# Substitutions in a minibinder against DNA-binding protein HU

The target is DNA-binding protein HU from Thermus thermophilus.

Target sequence: AAKKTVTKADLVDQVAQATGLKKKDVKAMVDALLAKVEEALANGSKVQLTGFGTFEVRKRKARTGVKPGTKEKIKIPATQYPAFKPGKALKDKVKK

Starting binder sequence: MSEADRIREQLEGIKQRIHALDQAFDRSKDDPERRRMIVGAIVTLMNQFLAKLRRLAELTGDEELLEIFPNQ

Modelled complex:
Amino acid sequence: AAKKTVTKADLVDQVAQATGLKKKDVKAMVDALLAKVEEALANGSKVQLTGFGTFEVRKRKARTGVKPGTKEKIKIPATQYPAFKPGKALKDKVKK
Amino acid sequence: MSEADRIREQLEGIKQRIHALDQAFDRSKDDPERRRMIVGAIVTLMNQFLAKLRRLAELTGDEELLEIFPNQ
């Protein structure tokens, strides 16, 4: 059978059960981490979680493309986007 | 005191420090340098929390938790 999506709430429950910490406190810690990742990326920094991976901002160069549904050429400006670079341990775990 | 119990105690301590730093962050909106330092401190503490959580899962045989935090 297909596996369900594991939500933030599911992870919070699992961590709370494993640690004995209150669910409310675990949720607050997770929320704080995610907010600080957002802030760091917005400021141009990377966030490395040792043994897991790195959150970073990546760039696409400006280029010439084709307007969808036409043959008209358009300029597509440079863009930035958030990305996650998995660490080796995580990649190896998924490959099995 | 078992190693697992020691780790749970350490995790409680890390939780308390992150909570205090999060409150300090909220009070530092007019000090960008201090906010950057607090962000770094929270990330460092969270890395420590994750490492200890993984060790706890190893000691207790929690297969679901080990799947979330892969070995190196």

Every verdict on binding here comes from a prediction of the interface, so structures and outcomes alike are computed, not measured.

## The binder's helices and tail

What happens when binder Asn47, in helix 2, changes to Thr?

This step is predicted to impair binding severely. Asn47 hydrogen-bonds to the backbone of target Gln48 and Thr50 and rests against target Leu49. With Thr, the binder cannot be placed reliably on the target. The shorter, branched side chain probably cannot reproduce those bonds. The starting design remains the baseline, the best design so far.

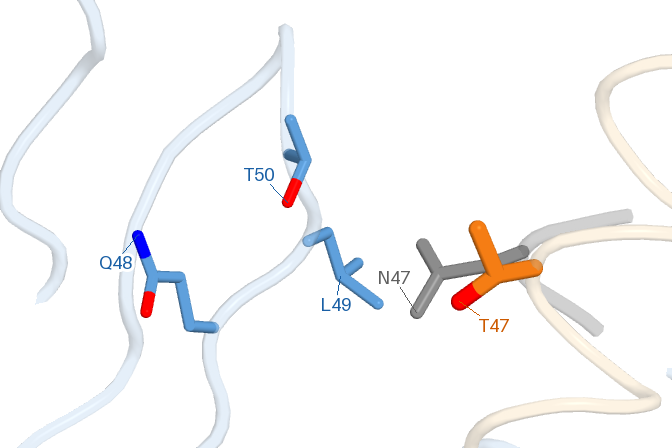
Asn47 to Thr, with the old side chain in gray, the new one in orange, and target Gln48, Leu49 and Thr50 in blue. These views use one predicted model apiece and draw its polar contacts as dashes; the text goes by what most predictions agree on, which may be fewer bonds.

How does Phe25 to Ser, in the binder's helix 1, fare?

Predicted binding is about the same. The Phe ring lies against target Lys36 and Glu39, whereas Ser hydrogen-bonds to Lys36, and some packing shifts elsewhere. A polar contact may be a fair exchange for a ring beside these charged residues. The baseline keeps Phe25.

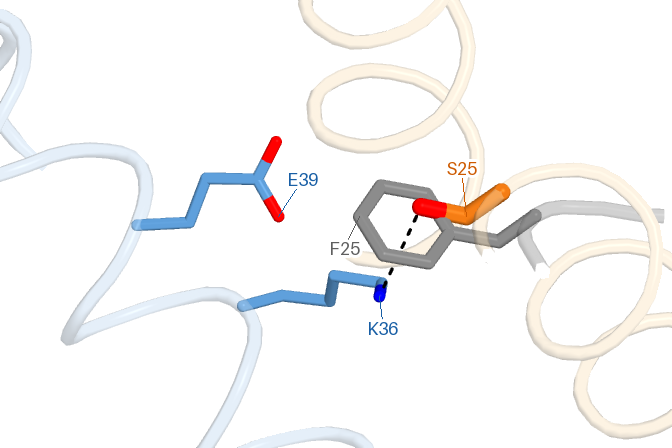
Phe25 to Ser beside target Lys36 and Glu39.

What does Asn71 to Val do in the binder's tail?

It leaves predicted binding essentially unchanged and is not kept. Asn71 only grazes target Ala89, and Val merely brushes Gly51 and Ala89, so neither seems engaged enough to matter. Elsewhere, binder Glu64 gains a hydrogen bond to target Gln14, while binder Arg54 comes near the similarly charged target Lys93.

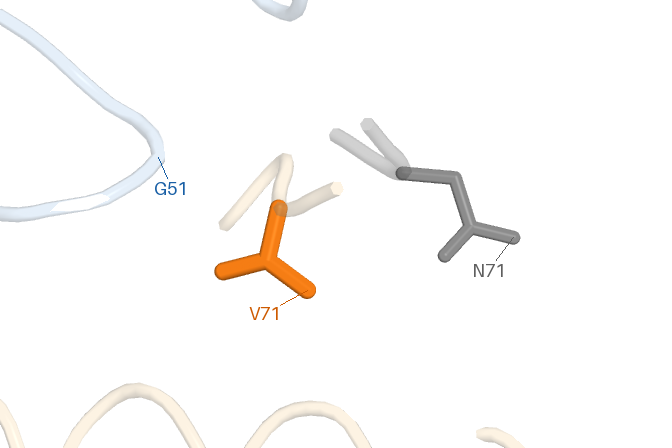
Asn71 to Val near target Gly51.

What about binder Asn47 to Gln?

Binding is predicted to be greatly impaired, and no dependable model of the complex emerges. Gln offers the same amide as Asn on a side chain one carbon longer. This suggests that bonding to the backbone of target Gln48 and Thr50 depends on exact reach as well as chemistry. Asn47 stays.

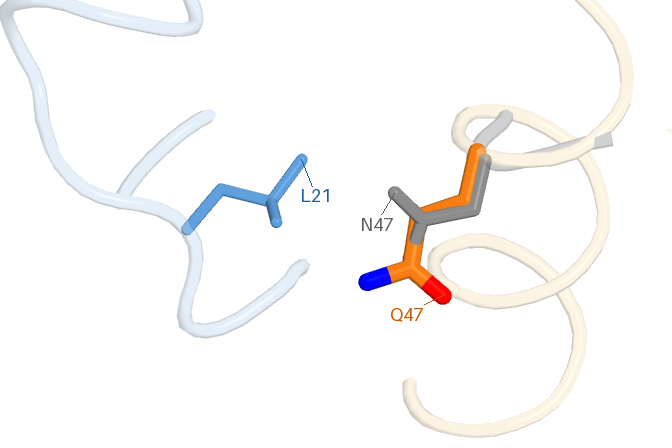
Asn47 to Gln, with the old binder laid onto the new pose and target Leu21 drawn.

How does the binder respond to Phe49 to Val in helix 2?

The substitution is predicted to impair binding. Phe49 sits against target Val15, Leu21 and Met29, a hydrophobic patch suited to a broad ring. The variant's position is too uncertain to read contacts from, but Val is probably too small to span that patch. The baseline is unchanged.

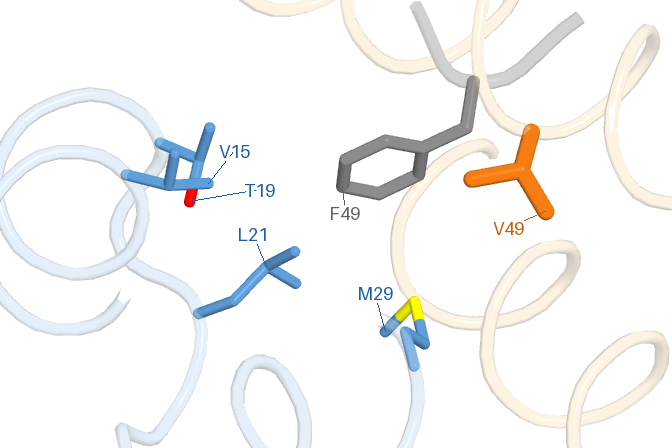
Phe49 to Val among target Val15, Thr19, Leu21 and Met29.

What follows from pairing Lys15 to Thr in helix 1 with Val43 to Phe in helix 2?

Together they are predicted to impair binding, and neither is kept. In the baseline, binder Lys15 forms a salt bridge with target Asp25 and lies along Met29, while binder Val43 meets target Val47. The variant has no trustworthy docked arrangement. Thr may lack reach, or Phe may crowd the target's strand, but this step cannot separate the two.

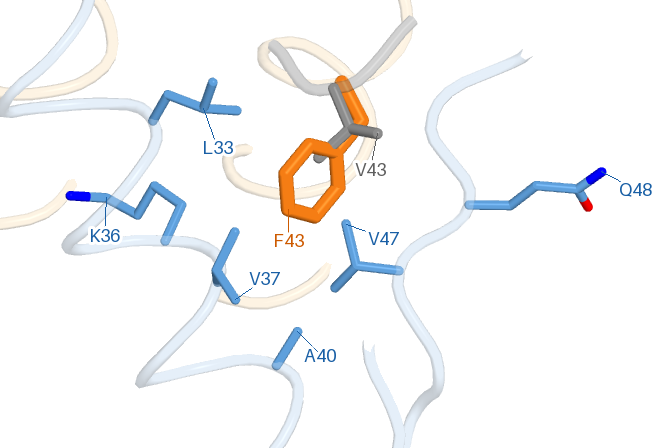
Val43 to Phe with target Leu33, Lys36, Val37, Ala40, Val47 and Gln48.

## The face of helix 2 and the C-terminus

What is the effect of binder Met46 to Phe?

This step is predicted to improve binding slightly. Met46, in helix 2, touches target Met29 and Leu33, while Phe in this model touches only Leu33. The contacts do not explain the gain, though a rigid ring may fill this hydrophobic site better than flexible Met. Phe46 joins the baseline.

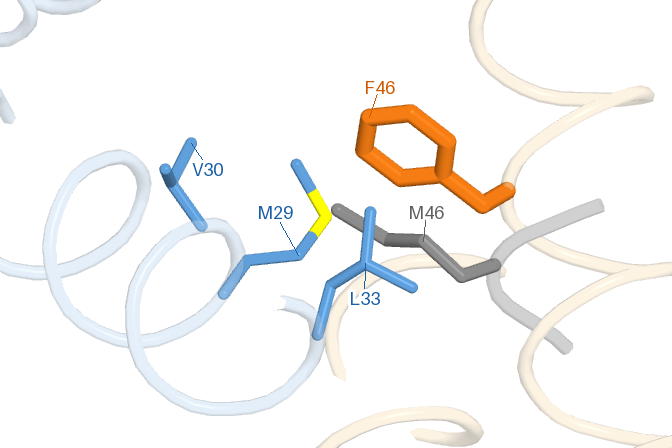
Met46 to Phe with target Met29, Val30 and Leu33.

How do Arg35 to Gln in helix 2 and Gln72 to Trp at the binder's end fare together?

The pair is predicted to impair binding and is set aside. In the baseline, binder Arg35 forms a salt bridge with target Glu39, and Gln72 has no consistent partner. The variant cannot be positioned with confidence. Removing the charge or adding a bulky terminal ring could each be responsible.

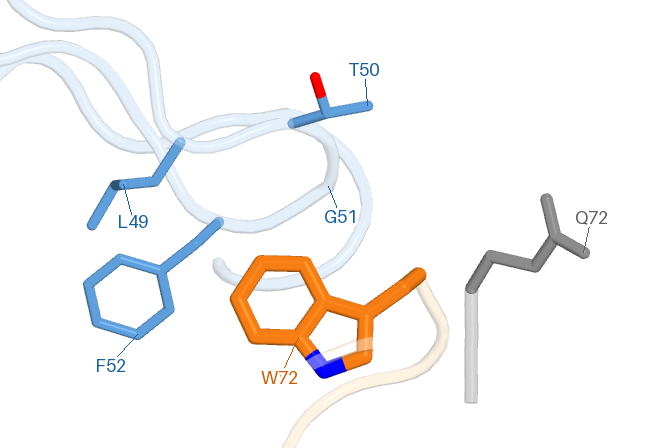
Gln72 to Trp, with the old binder laid onto the new pose and target Leu49, Thr50, Gly51 and Phe52 drawn.

What does binder Val43 to Ile do?

Ile is predicted to improve binding. Both side chains rest on target Val47, in a strand, so the extra carbon plausibly makes the same hydrophobic contact snugger. Binder Pro70 also gains contact with target Leu90. The salt bridge between binder Arg35 and target Glu39 disappears, suggesting that it is dispensable. The baseline now carries Ile43 and Phe46.

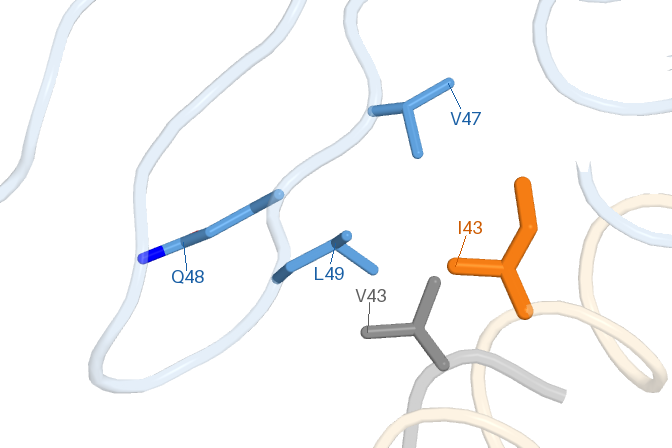
Val43 to Ile beside target Val47, Gln48 and Leu49.

## Around binder positions 25, 47 and 70

What comes of binder Phe25 to Trp?

Predicted binding hardly moves. Trp lies against target Lys36 and Glu39 just as Phe does, so the larger ring finds no new partner. Elsewhere, some contacts form and others lapse. Taken with the Ser result, this suggests that size matters little here. Phe25 remains.

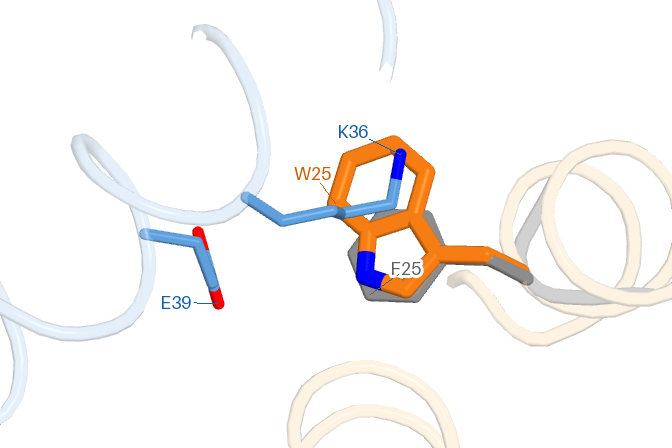
Phe25 to Trp beside target Lys36 and Glu39.

What if binder Phe25 to Tyr is combined with Pro70 to Ala in the tail?

The combination is predicted to impair binding sharply and is dropped. Tyr25 keeps the contact with target Lys36 and hydrogen-bonds to Glu39. Pro70 nestles against target Gly51, Ala89 and Leu90, whereas Ala touches Lys93 instead, and the backbone of binder Leu66 loses its hydrogen bond to that lysine. Since position 25 tolerates Ser and Trp, the loss of Pro is the likelier cause, though it is not isolated here.

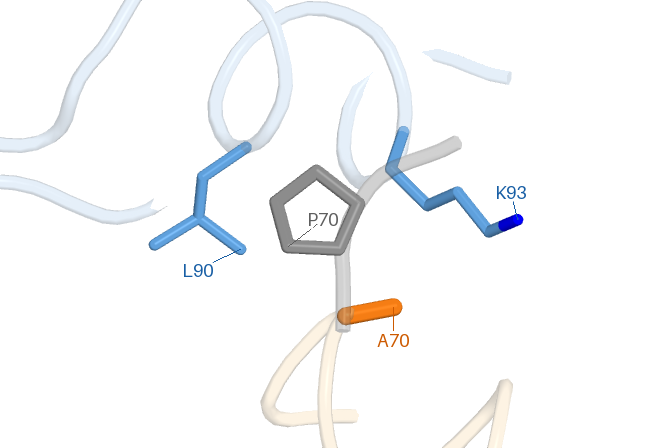
Pro70 to Ala, with the old binder laid onto the new pose and target Leu90 and Lys93 drawn.

And binder Phe25 to Glu with Phe69 to Lys in the tail?

These substitutions are predicted to impair binding. Glu25 forms a salt bridge with target Lys36 but also sits near the negative charge of target Glu39. The backbone of binder Phe69 hydrogen-bonds to target Lys93, while Lys69 makes no lasting contact. Charge repulsion, a loosened tail or both could account for the decline. Neither is carried forward.

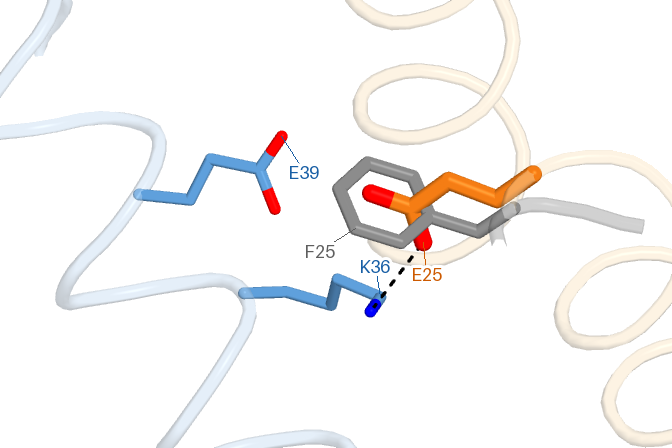
Phe25 to Glu beside target Lys36 and Glu39.

How does binder Asn47 to Thr behave with Ile43 and Phe46 in place?

It is again predicted to impair binding severely, so Asn47 stays. This time the contacts can be read: Thr touches target Thr50, but lacks both the hydrogen bonds to the backbone of Gln48 and Thr50 and the contact with Leu49. That supports the inference that Asn anchors helix 2 to this stretch of the target.

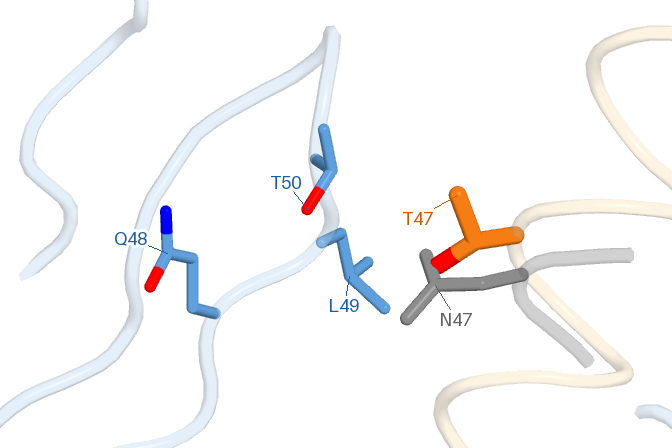
Asn47 to Thr with target Gln48, Leu49 and Thr50.

What does binder Pro70 to His do on its own?

His is predicted to impair binding greatly and is not kept. Like Ala, it leaves target Gly51, Ala89 and Leu90 for Lys93. Binder Leu66 again loses its backbone hydrogen bond to target Lys93, and binder Ile18 parts from target Met29. Proline's ring restricts the backbone, which may hold the tail in a shape that suits the target.

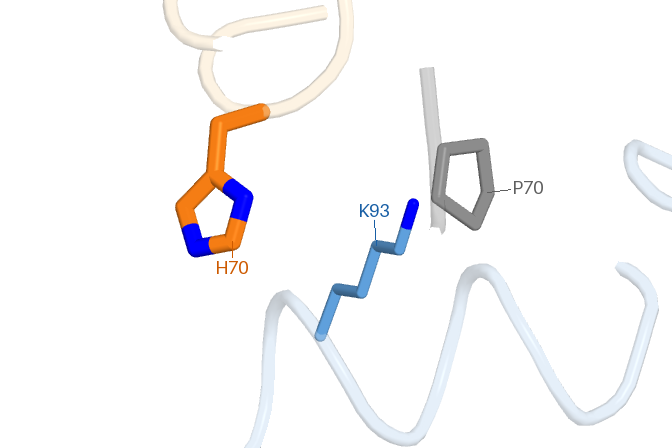
Pro70 to His, with the old binder laid onto the new pose and target Lys93 drawn.

## The middle of helix 1

What happens with binder Lys15 to Leu and His19 to Leu together?

This step is predicted to improve binding greatly, and both enter the baseline. Leu15 gives up the salt bridge to target Asp25, but still lies against Asp25 and Met29 and adds Val26. His19 has no stable contact, whereas Leu19 reaches target Asp25, Ala28 and Met29. Binder Gln16 gains a hydrogen bond to Asp25, while binder Pro70 loses touch with target Ala89 and Leu90.

The leucines sit a helical turn apart and probably form a hydrophobic ridge over the target's helix, with Gln16 giving Asp25 a polar partner. Neither is tried alone, so the credit belongs to the pair.

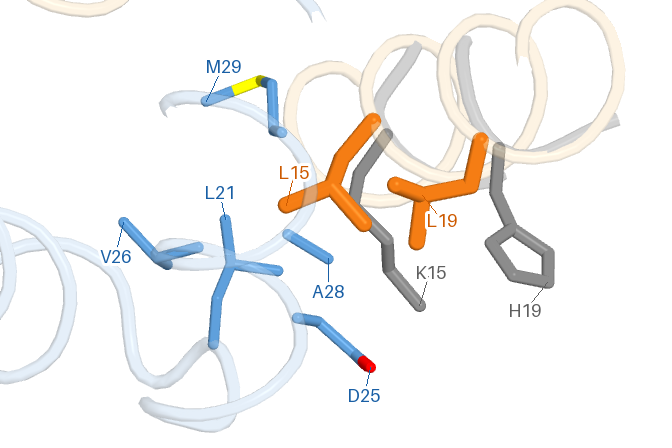
Lys15 to Leu and His19 to Leu with target Leu21, Asp25, Val26, Ala28 and Met29.

## The whole interface

The best design of the series carries Leu15, Leu19, Ile43 and Phe46, and is predicted to bind far better than the start.

Its sequence: MSEADRIREQLEGILQRILALDQAFDRSKDDPERRRMIVGAIITLFNQFLAKLRRLAELTGDEELLEIFPNQ

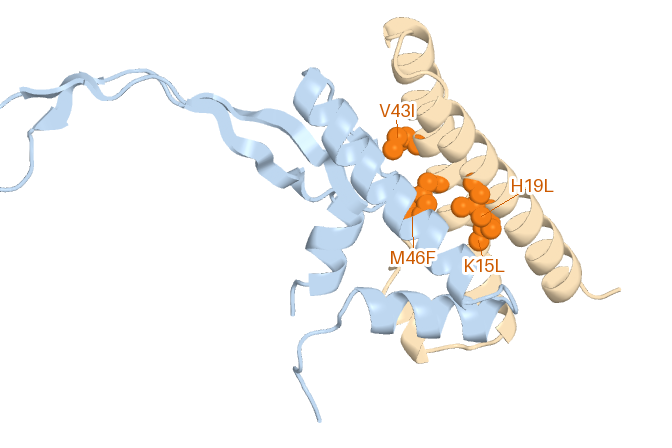
The whole final complex, with the target in pale blue, the binder in pale orange and the side chains that differ from the start as orange spheres.

What does this target want from a binder?

The predictions favor hydrophobic side chains over the target's helices and neighboring strand. These are leucines at binder positions 15 and 19 around target Met29, Ile43 against target Val47, and Phe49 across target Val15, Leu21 and Met29. Phe is slightly preferred to Met at position 46, beside target Leu33.

They also favor Asn47, whose amide bonds to the target's backbone, and Pro70 in the tail. Pro70 touches only target Lys93 in the best design, so its value may lie more in backbone shape than in any particular partner. Positions 25 and 71 look more forgiving.

The substitutions to avoid are Thr or Gln at 47, Val at 49 and His at 70. Thr15 with Phe43, Gln35 with Trp72, Tyr25 with Ala70, and Glu25 with Lys69 are also predicted to impair binding, though the evidence covers them only as pairs.